Nanobody side-chain swaps against Stygiolobus Gar1

A lone glutamate stands out in this site on Gar1, an H/ACA RNA-protein complex protein from Stygiolobus. It sits in a short loop, on a surface where the other charges are lysines and arginines.

Target sequence: MTKIRLLETGNFYKISLGNKWLLEGKREIDYSKYNYIGKIIVTESGKRIAKVLDIIGNVNRPFILAEPLTNEKPTGKLFIEIVERKKGGRRK

Starting nanobody: EVQLVESGGGLVQAGGSLRLSCAASGSISRINTMGWYRQAPGKQRVVVASIKSDGSTYYSNSVKGRFTISRDNAKNTVYLQMNSLKPEDTAVYYCWLLDSELIQYWGQGTQVTVSS

Predicted complex (target, then binder):
């Protein structure tokens, strides 16, 4: 059984150059510990709305640059899908 | 460990109906959301419908008005009533569960085939 965790982002911040989305990151997350590029952003209902292009800004104010997959700006909580493998269970 | 068991898939004529069921069992943290995704051949898996613990629902635009999601909290079971089925609804339908720790669980999928 594959486990995919949702990692909550911060709020939708603005539309940036080239019609990309900028989402606030969470400063308590160390974004350098995982490759977020290409990962899908979903709503709490499971709707795919964007794809991560880059993590930018600084450690105290990170931002997530994303390619929108929908024409509507998001409302509510947003999440990055993360594949998570539990030690001792996943591969057996 | 969480287990999801789907049932109710099959072959149905266009305009017909099917009811999908999915029961969750095992060591389940409090359930946040249950729902259904589908994946058609050559397409990405997309959400069809979901229902939160507070009863609020989501439907994709392609199924709104035709599909109804419900859940039985006592049985940890989610249902998808699919009416007015179209050939484009043909897909593998996956049960989906999001627990309170934001871990997603997926069933093995059940095939729904809608013939003209």

All structures and effects described here come from computational prediction and assessment of the interface, not from measurement. Numbering is sequential along each chain and follows no antibody scheme.

The starting nanobody holds two patches. Its CDR3 forms backbone hydrogen bonds with the target's N-terminal strand at I4 and L6. Its CDR2 and nearby framework cover the target's E44 to K47 loop, with binder K52 forming a salt bridge to that glutamate, E44. Every swap is in the nanobody, and each candidate is compared with the baseline, the best design so far.

1. T33->K/Y105->R. In the starting design, T33 in CDR1 grazes the target's E44, and Y105 in CDR3 grazes its K3. Predicted affinity is lower, and the pair is dropped. The candidate has no reliable placement on the target. Arginine beside K3 could cause repulsion, but either swap may be responsible.

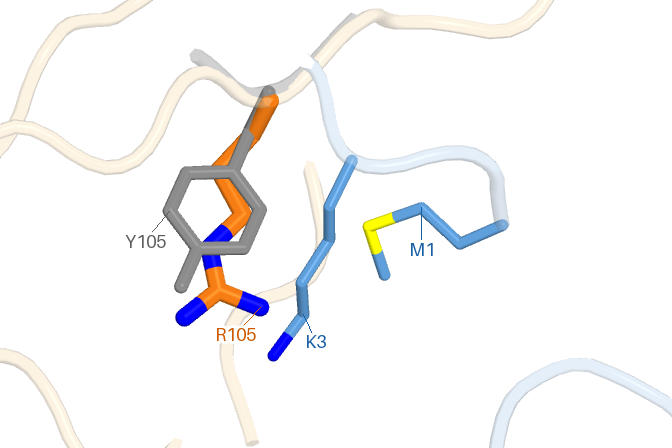
Y105->R is laid onto the earlier pose near target M1 and K3, with the old side chain gray, the new one orange and target residues blue. These views use one predicted model apiece and draw its polar contacts as dashes; only those that persist from model to model count as bonds in the text.

2. W96->G/Q104->H. Both are in CDR3: W96 rests on the target's S45 and G46, while Q104 lies against its L6 and shares a backbone hydrogen bond with its I4. The combination is predicted to be deleterious and is discarded. The binding mode becomes uncertain. Glycine might loosen the base of CDR3, or histidine might fit poorly beside the target strand.

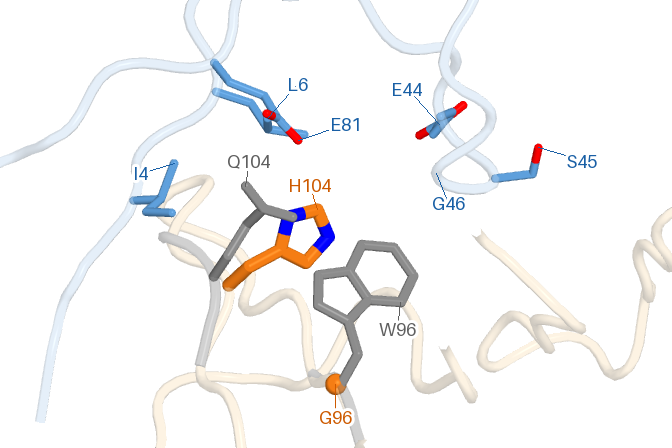
Q104->H and W96->G are overlaid on the earlier pose, with target I4, L6, E44, S45, G46 and E81.

3. Y58->K. This CDR2 tyrosine lies against the target's S45. With lysine, predicted affinity is lower, so the tyrosine stays. No dependable pose emerges. Lysine gives up a flat packing surface and brings positive charge near the target's K47, and both could plausibly hurt.

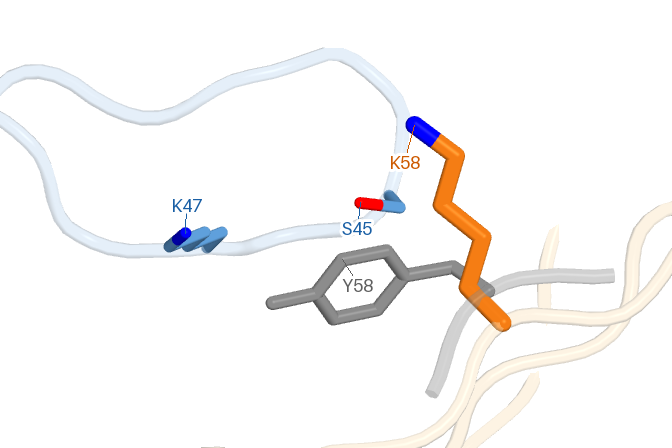
Y58->K is shown beside target S45 and K47.

4. Y58->Q. The same ring over the target's S45 gives way to a neutral amide. This swap is predicted to be deleterious and is not kept. Its placement is also uncertain. Since glutamine carries no charge, loss of the tyrosine's packing is a better shared explanation for these two candidates than repulsion alone.

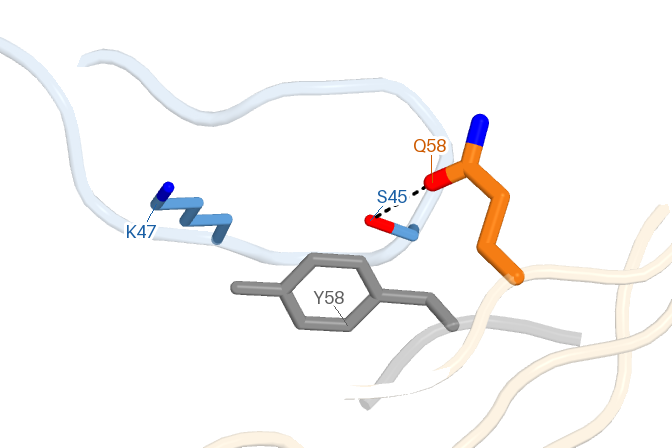
Y58->Q appears with target S45 and K47.

5. S50->D/Y105->R. S50 in CDR2 touches the target's S45 and hydrogen bonds to its backbone, while Y105 brushes its K3. Predicted affinity comes out lower, and the baseline stands. The complex is poorly defined. Aspartate may be costly to bury against the loop, though the accompanying arginine was also in candidate 1 and could contribute.

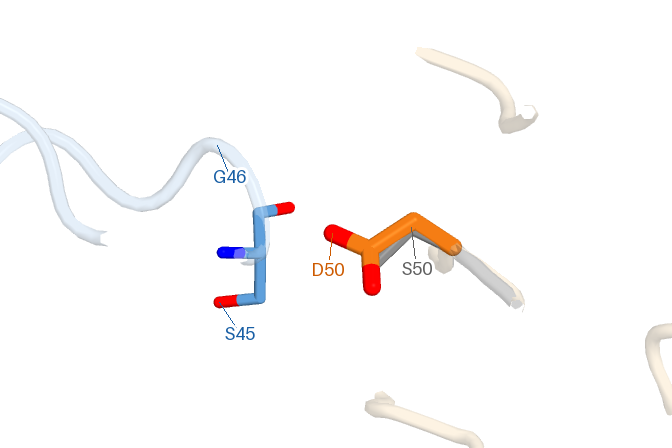
S50->D is superimposed on the earlier pose near target S45 and G46.

6. Y58->F/L102->S. Y58 covers the target's S45. L102 in CDR3 nestles against the target's L6 and F79 and forms a backbone hydrogen bond with L6. The pair is predicted to be deleterious and is set aside. No convincing pose remains. Serine can still make backbone bonds but cannot cover a greasy patch as leucine does, and the missing tyrosine hydroxyl may matter too.

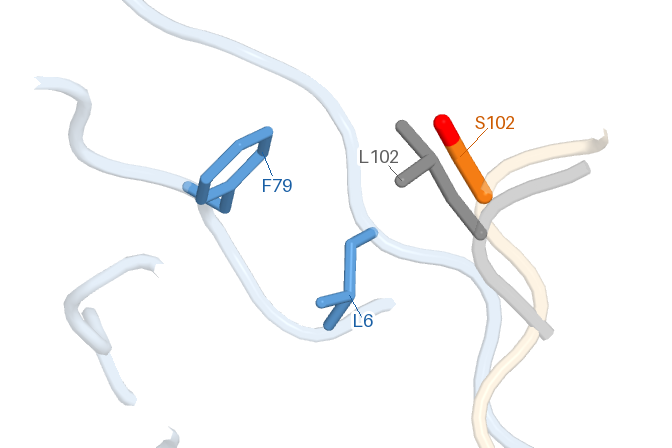
L102->S is shown next to target L6 and F79.

7. T33->I/D54->G. T33 lightly touches the target's E44, and D54 in CDR2 has no consistent target contact. This candidate has lower predicted affinity, so neither swap carries forward. Its docking is unreliable, and such sparse starting contacts do not explain why.

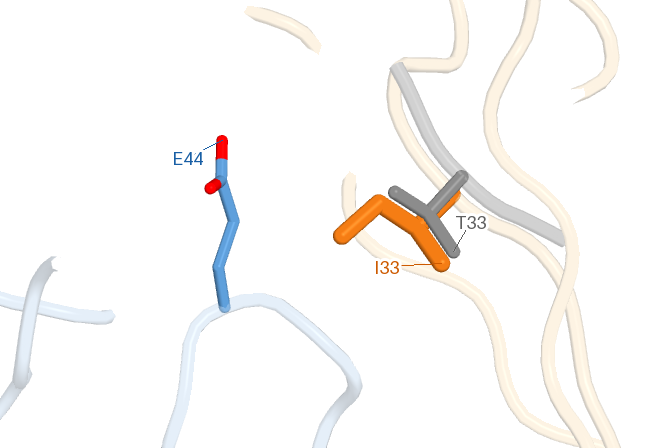
T33->I is drawn with target E44.

8. Y58->W/L98->I. Y58 meets the target's S45, and L98 in CDR3 leans on its L6. Together the swaps are predicted to be deleterious, and they are dropped. The model cannot settle on a binding mode. Both keep their general chemistry, so shape may be the issue: tryptophan is bulkier, and isoleucine branches closer to the backbone.

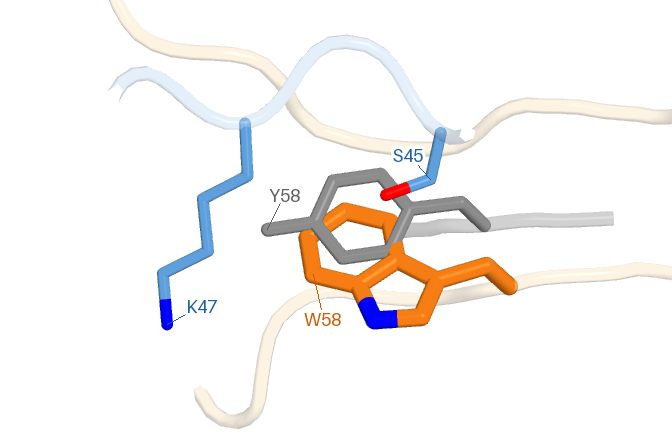
Y58->W sits beside target S45 and K47.

9. N32->K/T33->V. These CDR1 neighbors each make only glancing contact with the target's E44. Predicted affinity is higher, and the candidate becomes the baseline. K32 now forms a salt bridge with E44, while V33 still just grazes it. The added charge pair is the likeliest reason, although the lysine is never tested separately from the valine.

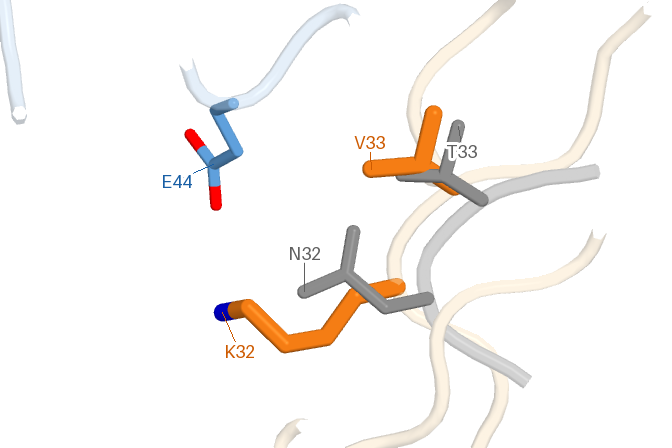
N32->K and T33->V are shown with target E44.

10. Y58->F/L98->I. In the new baseline, Y58 lies against both S45 and K47 of the target, and L98 still touches its L6. Predicted affinity is far lower, so both residues stay. There is no trustworthy pose to inspect. These conservative swaps suggest a need for the tyrosine hydroxyl, the leucine's shape or both, but neither is tested alone.

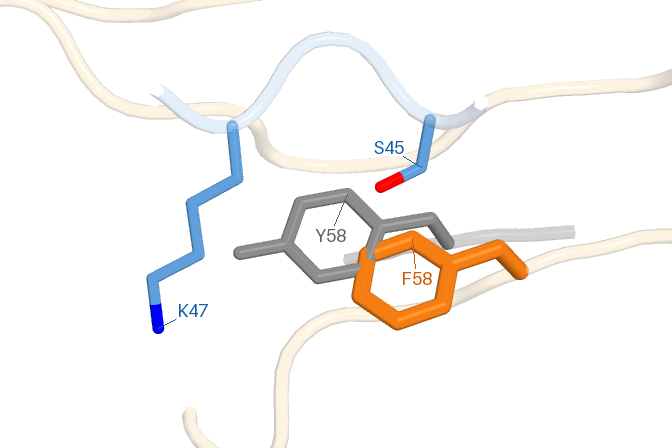
Y58->F is pictured near target S45 and K47.

11. S50->A. The serine still touches the target's S45 and hydrogen bonds to its backbone. Removing the hydroxyl is predicted to be deleterious, and the baseline keeps serine. A50 retains the contact with S45 but cannot form the hydrogen bond, which probably accounts for the loss in this setting.

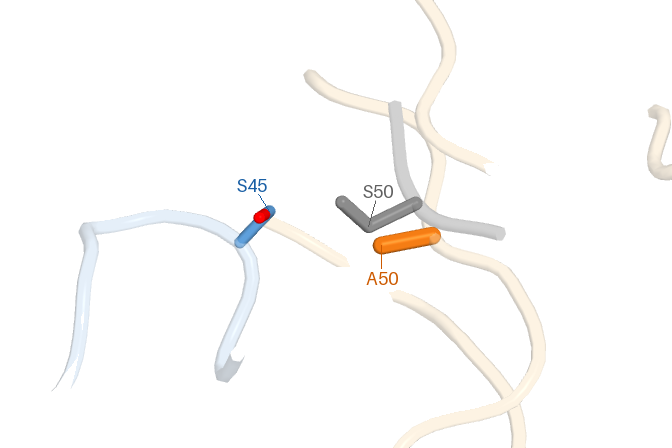
S50->A is shown against target S45.

12. V33->S/Y58->T. V33 skims the target's E44, and Y58 spans its S45 and K47. The result is much lower predicted affinity, and the pair is discarded. The nanobody's position becomes uncertain. Threonine offers a hydroxyl without tyrosine's reach or ring, which fits the earlier losses at 58, though serine at 33 may share the blame.

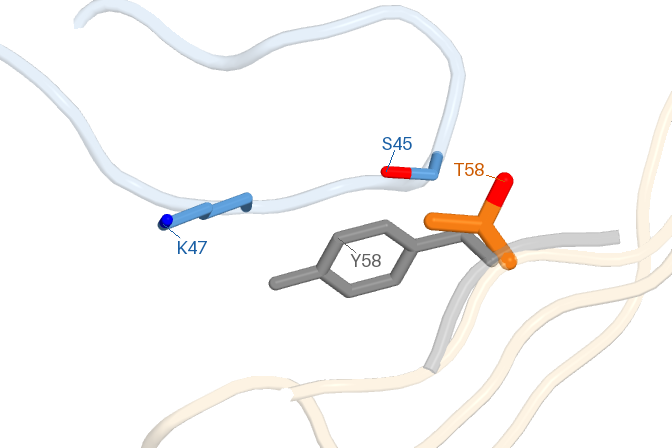
Y58->T appears alongside target S45 and K47.

13. S50->G/I103->F. S50 hydrogen bonds to the backbone of the target's S45, and I103 in CDR3 rests on its R5. This pair is predicted to be strongly deleterious and goes no further. No reliable complex is obtained. Glycine removes both the hydroxyl and the packing at 50, while phenylalanine may sit less well than isoleucine along the target strand.

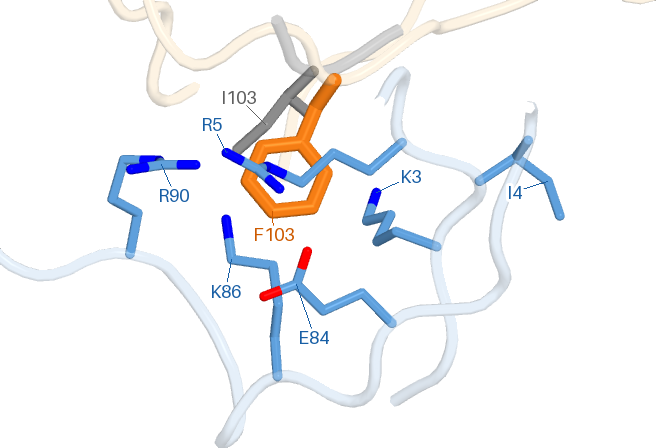
I103->F is drawn among target K3, I4, R5, E84, K86 and R90.

14. E101->Q/Q104->R. E101 in CDR3 only brushes the target's R5. Q104 touches the target's I4 and L6 and has its backbone bond to I4. Predicted affinity is higher, making this the new baseline. R104 keeps that bond and the I4 contact and adds a salt bridge to the target's E81, while Q101 has no persistent contact. That points toward the arginine without isolating it. Elsewhere, binder E1 pairs with target K3, V33 settles against target E44, and K32 comes near the like charge of target K77. Binder Y37 and S50 lose their hydrogen bonds to the backbone of target G46 and S45, respectively.

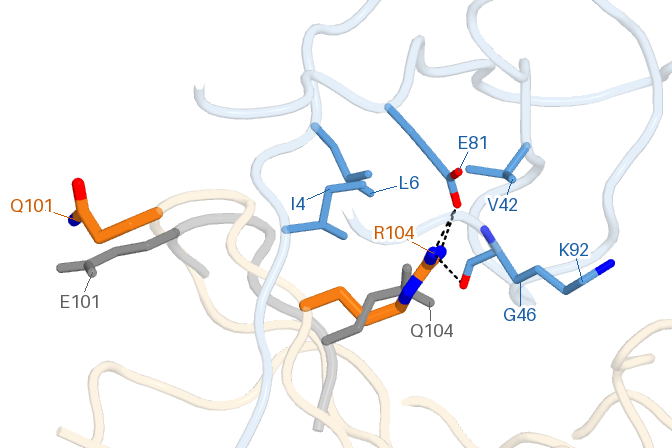
Q104->R and E101->Q are shown with target I4, L6, V42, G46, E81 and K92.

15. I103->P/Y105->F. I103 now lies across the target's K3 and R5, and Y105 rests on its K3. Predicted affinity is far lower, and the baseline is unchanged. The pose is no longer well defined. Proline restricts the backbone and could distort the stretch that pairs with the target strand, although loss of the Y105 hydroxyl cannot be excluded.

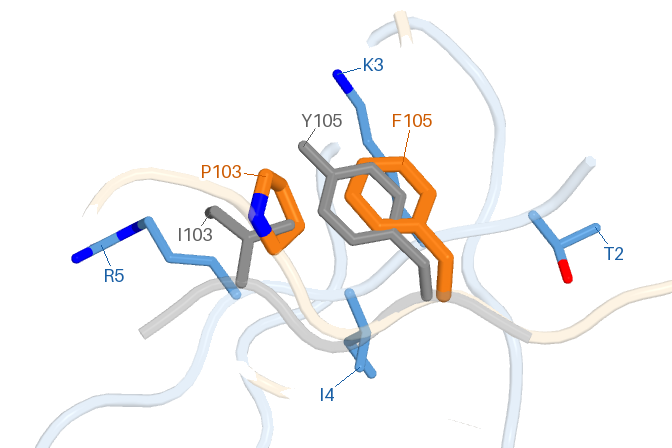
I103->P and Y105->F are laid onto the earlier pose beside target T2, K3, I4 and R5.

16. W96->Q/R104->D. W96 contacts the target's S45 and G46, while R104 bonds to the backbone of its I4 and pairs with its E81. The swaps are predicted to be strongly deleterious and are dropped. No credible placement is found. Reversing the charge at 104 could turn attraction to E81 into repulsion, and glutamine's share of the effect is unknown.

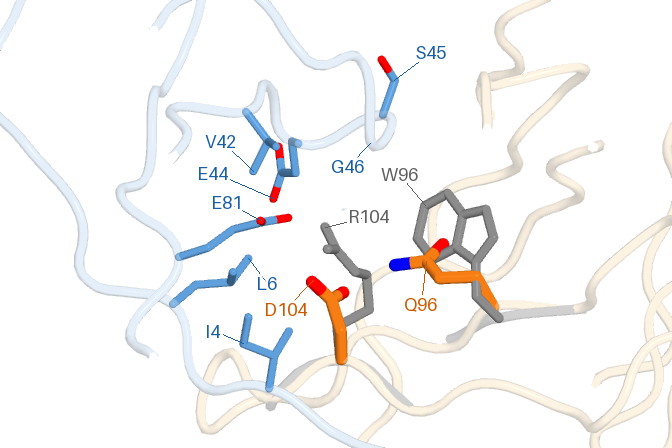
R104->D and W96->Q are overlaid on the earlier pose with target I4, L6, V42, E44, S45, G46 and E81.

17. S50->A. In the current baseline, S50 touches the target's S45 without a hydrogen bond. The swap is predicted to be beneficial and joins the baseline. A50 preserves the contact. The contrast with candidate 11 is instructive: there the hydroxyl had a partner, whereas here alanine probably avoids the cost of burying an unsatisfied polar group.

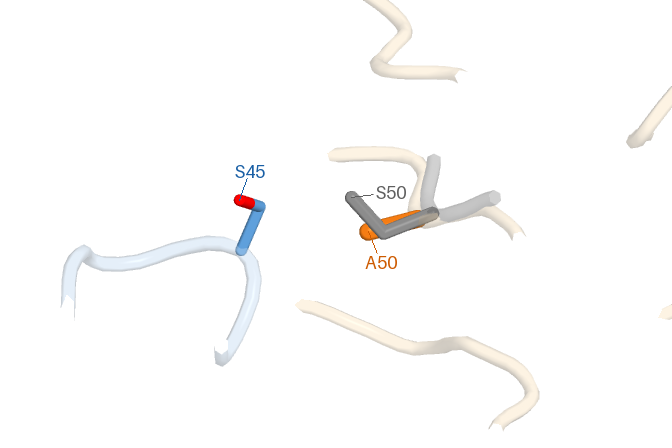
S50->A is pictured next to target S45.

18. D54->G/W96->S. D54 has no lasting target contact, and W96 rests on the target's S45. Predicted affinity is higher, and both swaps carry forward. Neither new residue contacts the target consistently. However, R104 trades its salt bridge with target E81 for hydrogen bonds to the backbone of target T43 and E44, and Y58 regains contact with target K47. Removing the bulky ring may let the arginine reach the loop, but G54 could also contribute. Tryptophan is evidently dispensable here, and candidates 2 and 16, which removed it too, both also changed position 104.

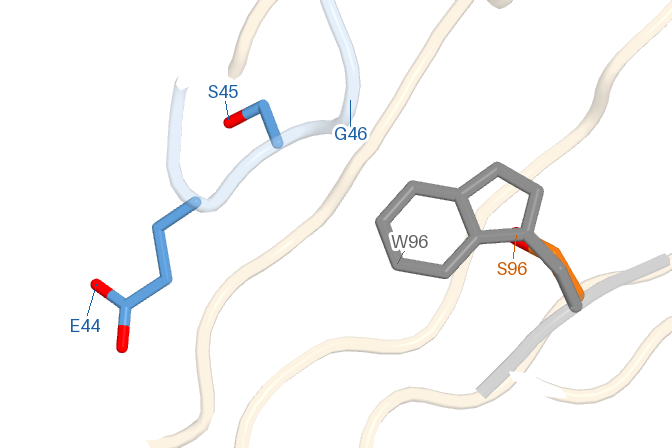
W96->S is shown near target E44, S45 and G46.

19. L98->Y/Y105->D. L98 sits against the target's L6, and Y105 against its K3. The pair is predicted to be strongly deleterious, so the baseline holds. The binding mode is again uncertain. Tyrosine may crowd L6, and aspartate, despite complementing the charge of K3, gives up the aromatic surface that lay along it.

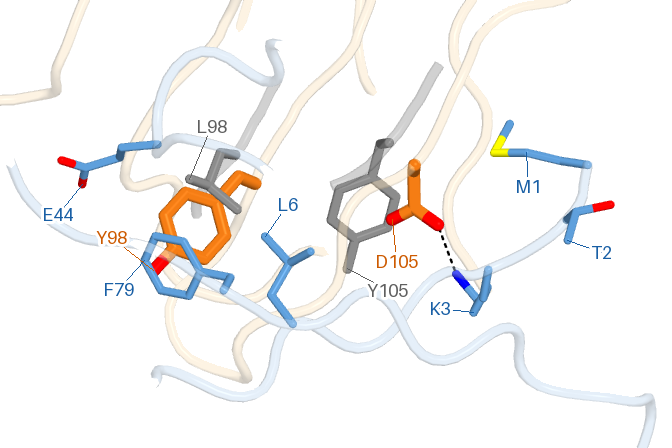
L98->Y and Y105->D are drawn with target M1, T2, K3, L6, E44 and F79.

The best design overall is candidate 18, carrying N32->K/T33->V/S50->A/D54->G/W96->S/E101->Q/Q104->R. Its predicted affinity is far higher than that of the starting nanobody, and its interface is modelled with confidence.

Final nanobody: EVQLVESGGGLVQAGGSLRLSCAASGSISRIKVMGWYRQAPGKQRVVVAAIKSGGSTYYSNSVKGRFTISRDNAKNTVYLQMNSLKPEDTAVYYCSLLDSQLIRYWGQGTQVTVSS

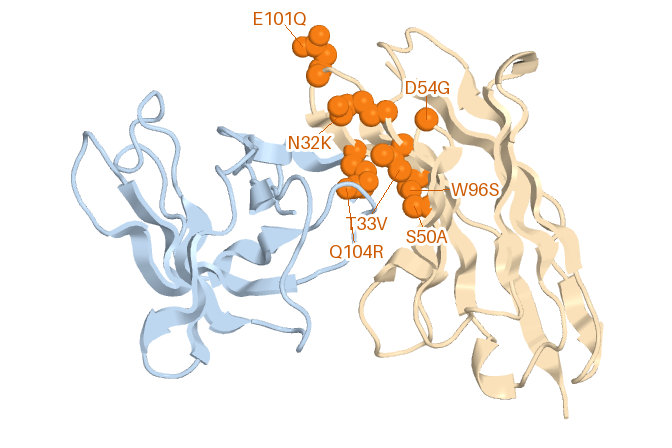
The whole final complex shows the target in pale blue, the binder in pale orange and side chains that differ from the start as orange spheres.

Along the target's N-terminal strand, the predictions favor backbone pairing supported by hydrophobic packing. Binder L102, R104 and W106 bond to the backbone of target L6, I4 and T2, respectively. Leucines at 98 and 102 cover target L6, with L102 also reaching F79, while I103 lies on target K3 and R5 and Y105 on K3. Proline within this stretch and small polar replacements for its packing residues look risky, though that evidence comes from paired swaps.

Around the target's E44 loop, the predictions favor lysines at binder positions 32 and 52 to pair with the glutamate, valine at 33 beside it, and arginine at 104 to reach the loop's backbone. Binder V47 covers target G46 and K47, and binder Q44 hydrogen bonds to target R48. Tyrosine is preferred at 58, over target S45 and K47, since every candidate replacing it has lower predicted affinity. Position 50 suits a small side chain: serine when its hydroxyl has a partner, alanine when it does not. Serine at 96 works alongside G54 and R104. The modelled results argue against acids at 50 or 104, and against replacing the tyrosines at 58 or 105 with a charge of either sign.